The starting design is a 66-residue, three-helix minibinder that lies against a mostly helical surface of the bacterial tRNA (cytidine/uridine-2'-O-)-methyltransferase TrmJ. All structures and binding outcomes here are computational estimates, and none has been measured.

Target sequence: MALKDIRVVLVETAHPGNIGATARAMKTMGLTRLVLVRPVDFPSPEASRRASGAEDLLDGALGPTTLREAVGDCRLVIGCSARTRSFRHALLNARQGAQQLIAEARGGDSVALVFGPERSGLSNADLDLCTHQVQIPTQPNFSSLNLGAAVQILSYEIYLASLAADEEKEGVPSSGTRPALQIEMDHFYAHLEWVLEQRGFLEGELREVTLTKLRRVFTRARPHSGELKLLHSILKLIVPGDPR

Starting binder sequence: MDEFERLFFRFFRALADGDHEEARRLMRELRRMLKEEYKEFQEFRKEHGEDATWDDYLEDEARRAR

Binder helix 1 lays F4, F8, F9, F12 and L15 along a hydrophobic strip that includes target L214, V217, F218 and I238. Helix 2 gathers M27, L30, R31 and L34 around target F201 and also reaches target L206 and K213. Helix 3 rests W54 on target V209 and T212. Salt bridges join binder E5, R31 and E37 to target R220, E203 and K213, respectively.

Each mutant is compared with the parent sequence, meaning the best design so far. Residues numbered up to 66 belong to the binder, and higher numbers belong to the target.

We begin with A62→G in helix 3, where the alanine only grazes target R88. For this mutant, binding to the target is predicted to persist essentially unchanged. Glycine makes no lasting contact, while elsewhere Y38 gains a hydrogen bond to target E205 and L58 meets T212. The alanine methyl group probably contributes little in this setting. The parent sequence stays.

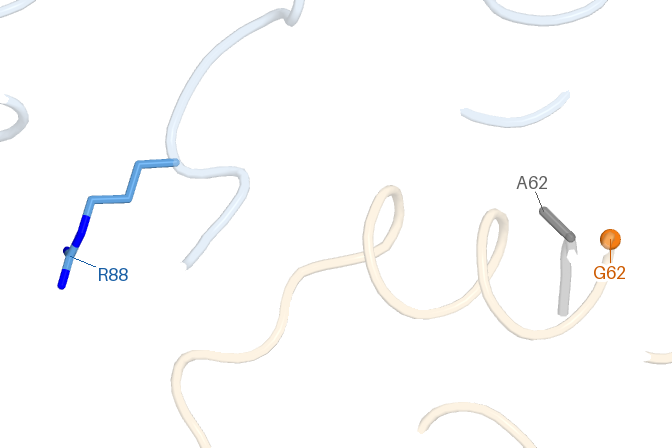
A62→G beside target R88, with the old side chain in gray, the new one in orange and target residues in blue. These views use one predicted model apiece and draw its polar contacts as dashes; the text goes by what most predictions agree on, which may be fewer bonds.

Next come F12→S and R31→W. F12 lies against target L231, I234 and L235, while R31 touches F201, hydrogen-bonds to the G200 backbone and pairs with E203. The predicted verdict is that the change destabilizes binding. The mutant cannot be placed reliably on the target, so its contacts are unknown. Serine gives up hydrophobic surface and tryptophan gives up a charge, and either loss could be responsible. Neither substitution is kept.

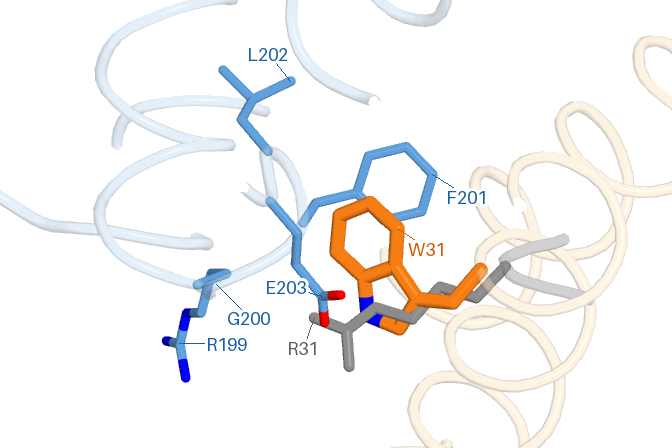
R31→W, with the mutant laid onto the earlier design's pose, near target G200, F201 and E203.

E37→D shortens a helix 2 side chain that both leans on target K213 and forms a salt bridge with it. For this substitution, predicted binding is higher. Aspartate keeps only the salt bridge. Elsewhere L34 gains target V209, W54 gains E208 and L58 gains T212, although F8 leaves F218. The shorter acid may let its neighbors settle closer while still holding the lysine. D37 enters the parent sequence.

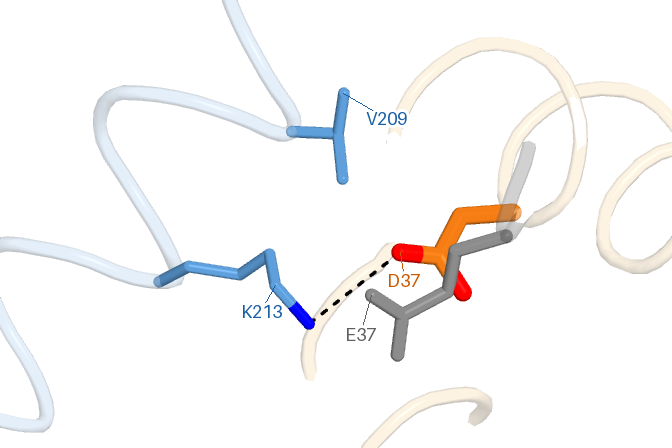
E37→D with target V209 and K213.

Now take E5→D with L34→K. E5 touches target V217 and pairs with R220, and L34 nestles among L206, V209, T210 and K213. The computed result is a large probable impairment. No dependable bound arrangement emerges. Lysine would bring a positive charge into a largely nonpolar site beside target K213, and aspartate might fall short of R220, but we cannot separate these effects. The pair is dropped.

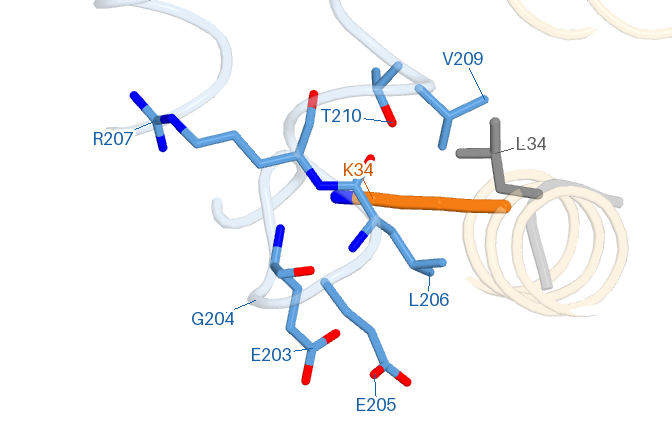
L34→K, with the mutant laid onto the earlier design's pose, near target L206, V209 and T210.

M27→R replaces a helix 2 methionine that rests on target F201. For this mutant, binding is expected to remain about the same. Arginine keeps that contact, pairs with target E203 and hydrogen-bonds to the G200 backbone, and L34 also reaches F201. Notice, though, that R31 loses its own bond to G200. One arginine seems partly to take over the other's job, for little net gain. M27 stays.

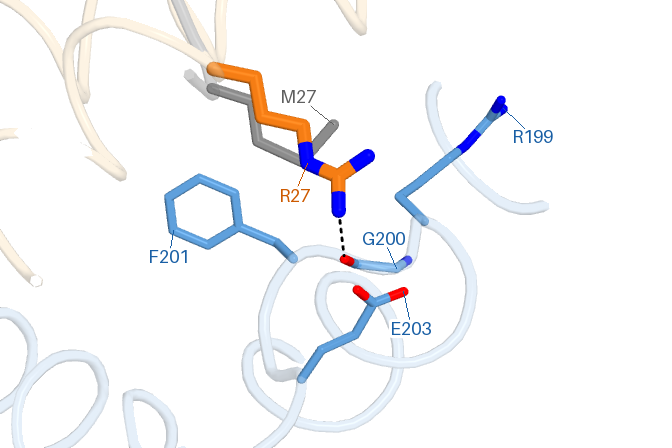
M27→R with target R199, G200, F201 and E203.

A16→L and E59→D act on different helices: A16 in helix 1 touches target I238, and E59 in helix 3 touches R85. The change is predicted to stabilize binding. Leucine spreads over target I234, L237 and I238, aspartate forms a salt bridge with R216, and L34 picks up F201. Fuller hydrophobic coverage and the new charge pair are both plausible causes, and neither is tested alone. Both substitutions are carried forward.

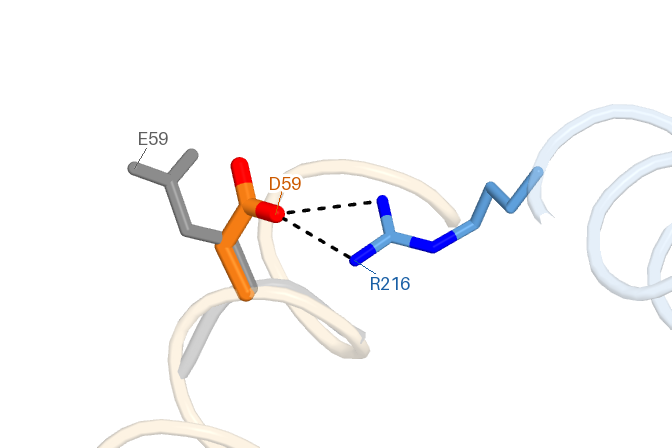
E59→D beside target R216, with the old binder laid onto the new pose.

R31→S exchanges the helix 2 arginine that hydrogen-bonds to the target G200 backbone and lies along E203 in a salt bridge. For this substitution, modelled binding is lower. Serine merely brushes target L206, and L34 loses F201. The likely reason is reach: serine is polar, but too short to meet this target loop. The parent sequence is unchanged.

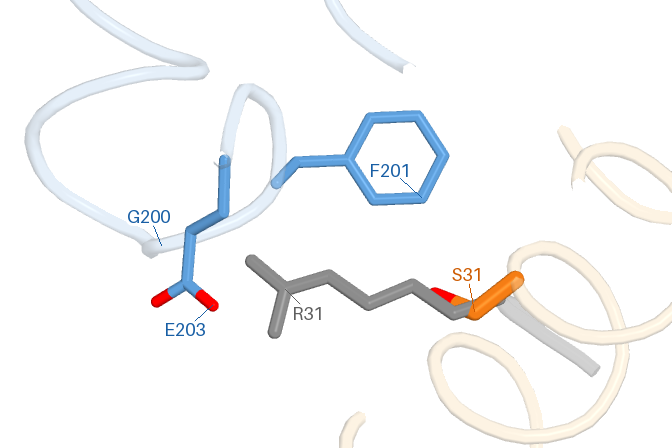
R31→S with target G200, F201 and E203.

F12→L alters a helix 1 residue that now contacts target L235 and I238. On the target, it is computed as a probable improvement. Leucine retains only I238, so the contacts do not explain the gain. Perhaps a smaller hydrophobic side chain fits more easily than the ring. Unlike the serine tried earlier, it keeps the position nonpolar. L12 joins the parent sequence.

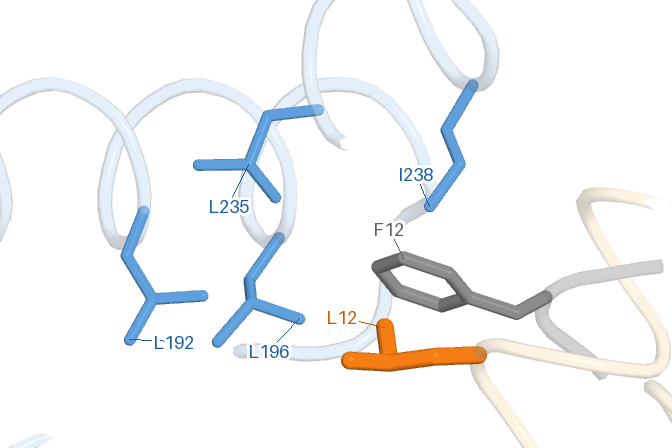
F12→L with target L192, L196, L235 and I238.

Consider the helix 3 neighbors W54→F and D55→S. W54 covers target E208, V209 and T212, while D55 pairs with R88 and R216 but sits near the like-charged D128. For this mutant, binding is predicted to deteriorate. Phenylalanine loses E208, and serine only skims D128, T212 and R216. F4 gains target L214, but L34 loses L206, V209 and K213. The lost salt bridges and packing probably outweigh any relief from repulsion. Both substitutions are set aside.

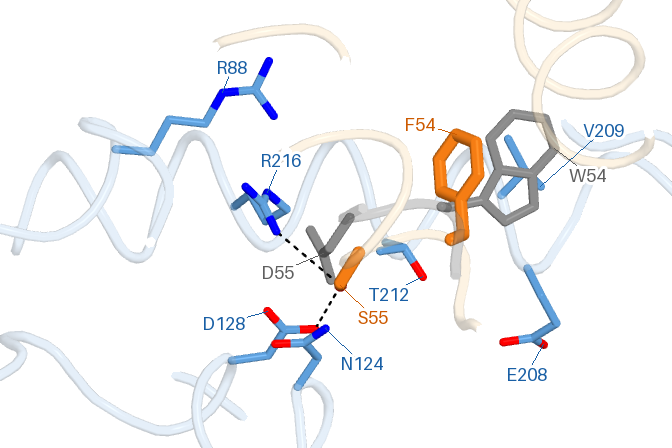
D55→S and W54→F with target R88, D128, E208, V209, T212 and R216.

Another mutant combines R31→H with W54→F. In the parent sequence, R31 engages target G200 and E203, and W54 lies on E208, V209 and T212. The predicted verdict is neutral for binding. Histidine sits against target F201 and E203, hydrogen-bonding to the F201 backbone and to E203. Phenylalanine trades E208 for K213, while L34 and L58 shed some packing. Histidine appears able to hold the loop where serine cannot, though opposing effects of the two substitutions could be cancelling. The pair is not adopted.

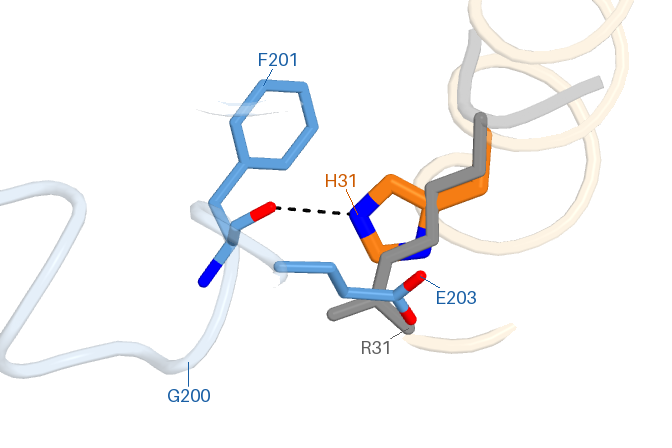
R31→H with target G200, F201 and E203.

F4→L and L15→E both fall in helix 1, where F4 leans on target K213 and L15 on R199 and I238. For this pair, predicted binding is much lower. L4 scarcely reaches K213. E15 keeps both partners and adds a salt bridge to R199, and D59 gains one to R88, yet L34 loses F201 and K213. A carboxylate against an isoleucine may be costly to strip of water, and removing the F4 ring may loosen nearby packing. New salt bridges alone do not guarantee a gain, and the parent sequence stands.

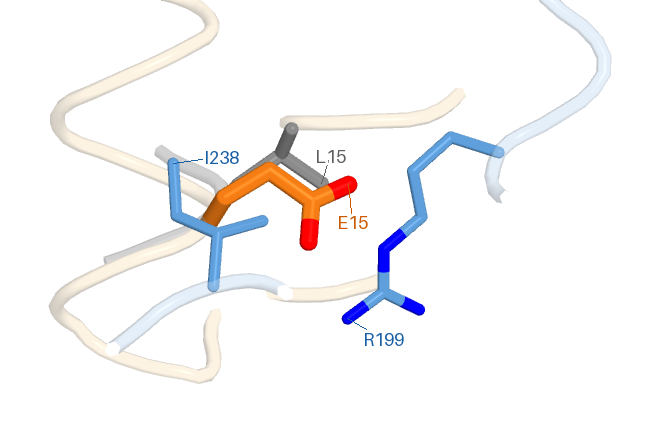
L15→E with target R199 and I238.

T53→S changes a binder loop residue that hydrogen-bonds to target N124. The computed result is a probable wash. Serine holds no regular contact, and D55 loses both its salt bridge to target R88 and its closeness to D128. Those effects may offset each other, and the bond to N124 seems dispensable. T53 is retained.

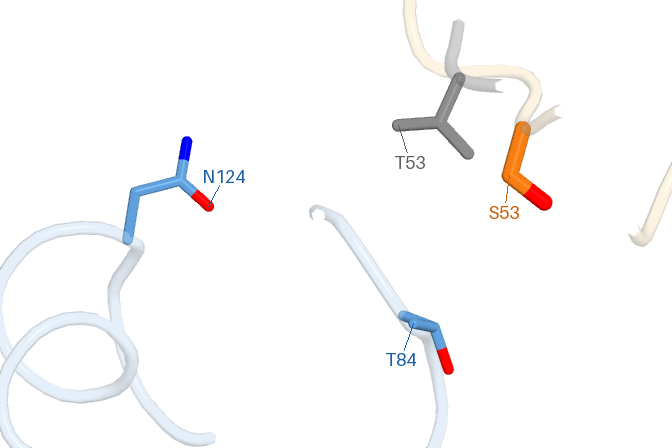
T53→S with target T84 and N124.

Now we have L16→Q and L30→M. L16 covers target I234, L237 and I238, and L30 touches F201. For this mutant, binding is expected to deteriorate sharply. Methionine still meets F201, but glutamine keeps only L237. In addition, L15 leaves target R199, R31 loses its bond to G200, and L34 leaves F201. A polar amide on a hydrophobic patch is a plausible cause, although methionine may also disturb helix 2. Neither is carried forward.

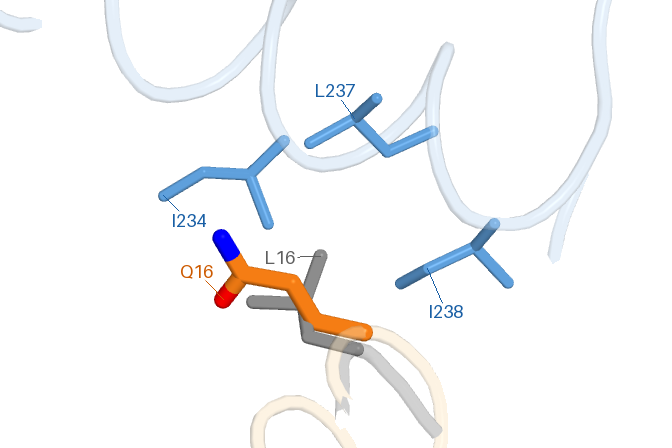
L16→Q with target I234, L237 and I238.

F8→L replaces a helix 1 ring seated among target L196, F201 and L214. The change is modelled as destabilizing for binding. Leucine keeps L214 but otherwise turns to V217 and F218. F4 and L12 gain contacts, whereas F11 loses target F201, L15 loses R199 and L16 loses L237. This pattern suggests that the ring sets how the whole helix sits, so a swap favored at position 12 need not transfer to position 8. F8 stays.

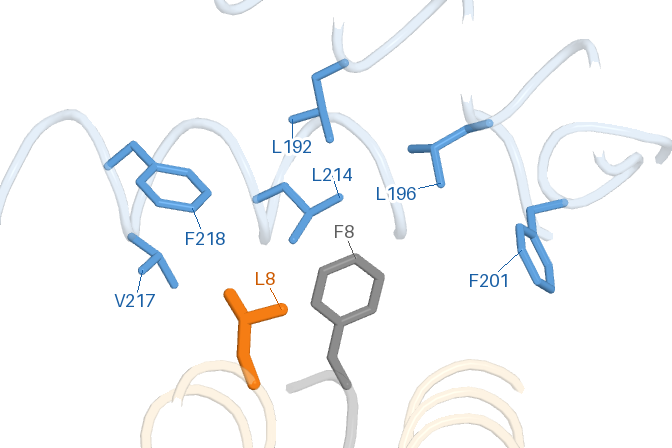
F8→L with target L196, F201, L214, V217 and F218.

F11→W comes together with R31→H. F11 in helix 1 touches target F201, while R31 bonds to the G200 backbone and pairs with E203. For this pair, computed binding is higher. Tryptophan spans target L196, R199 and F201, histidine again hydrogen-bonds to the F201 backbone and E203, and T53 releases N124. The earlier neutral mutant containing H31 hints that the larger ring matters, but that mutant also carried F54, so the credit stays with the pair. Both enter the parent sequence.

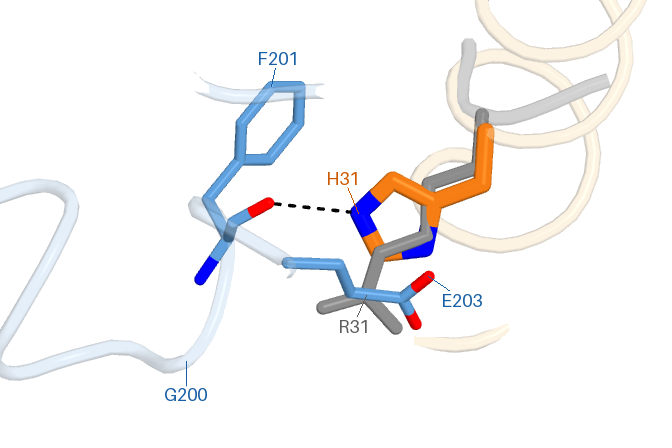
R31→H beside target G200, F201 and E203.

L34→S changes the helix 2 leucine surrounded by target F201, L206, V209, T210 and K213. On the target, the prediction is a severe probable impairment. Serine retains only L206. A small polar group likely leaves this site underfilled, and the earlier mutant carrying lysine here is also consistent with a need for nonpolar bulk. L34 is kept.

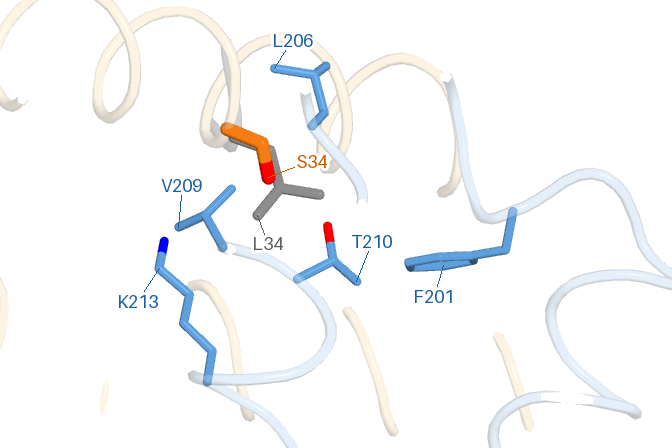
L34→S with target F201, L206, V209, T210 and K213.

W54→F with L58→W moves the tryptophan one turn along helix 3. W54 contacts target E208, V209 and T212, and L58 contacts T212, K213 and R216. For this mutant, binding is predicted to weaken. F54 keeps the same partners, but W58 loses T212. F9 also leaves target V217, and L34 leaves L206 and V209. The bulky W58 may shift the binder, yet L34 loses those same contacts in every mutant containing F54, so either substitution could contribute. Neither is adopted.

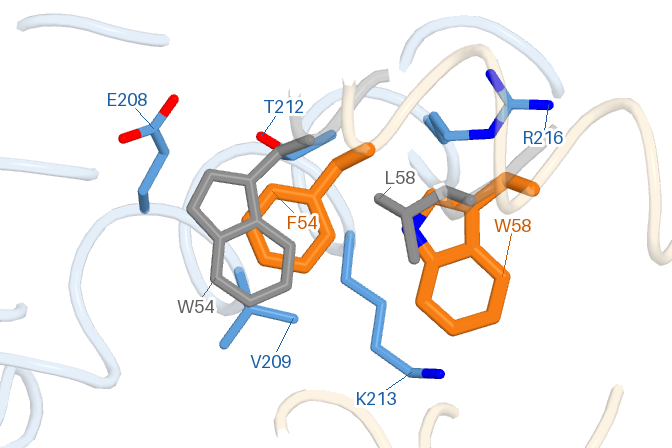
L58→W and W54→F with target E208, V209, T212, K213 and R216.

The best design overall carries F11→W, F12→L, A16→L, R31→H, E37→D and E59→D. It is predicted to bind far better than the starting design, and its interface is modelled with confidence.

Final binder sequence: MDEFERLFFRWLRALLDGDHEEARRLMRELHRMLKEDYKEFQEFRKEHGEDATWDDYLDDEARRAR

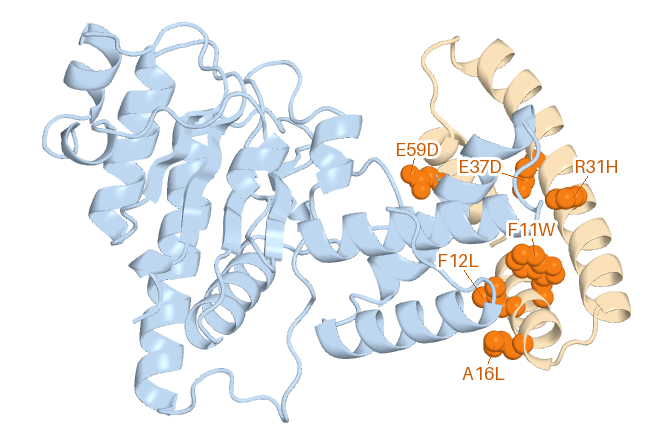
The whole final complex, with the target in pale blue, the binder in pale orange and side chains that differ from the start as orange spheres.

What does this target want from a binder? The predictions favor a hydrophobic face on helix 1, with shapes matched to each site. Aromatic F8 and W11 lie against target L196 and F201, while leucines at 12, 15 and 16 gather around target I238. Single substitutions support phenylalanine over leucine at 8, and the reverse at 12. On helix 2, they strongly support leucine over serine at 34, between target F201 and K213.

Around that core, the predictions favor polar side chains of suitable length. Position 31 suits histidine or arginine, which can bond to the target loop from G200 to E203. Aspartate is preferred to glutamate at 37, opposite target K213. On helix 3, the best design sets D55 against target R88 and R216 and D59 against R216, with W54 and L58 covering T212, although the evidence for these positions comes from paired substitutions.

The predictions disfavor serine at 31 or 34, as well as the pairs that remove the acid at 55 or enlarge position 58. Above all, they argue against polar or charged side chains in place of the leucines at 15, 16 and 34: every one of the largest predicted losses includes such a substitution, even when it brings a new salt bridge.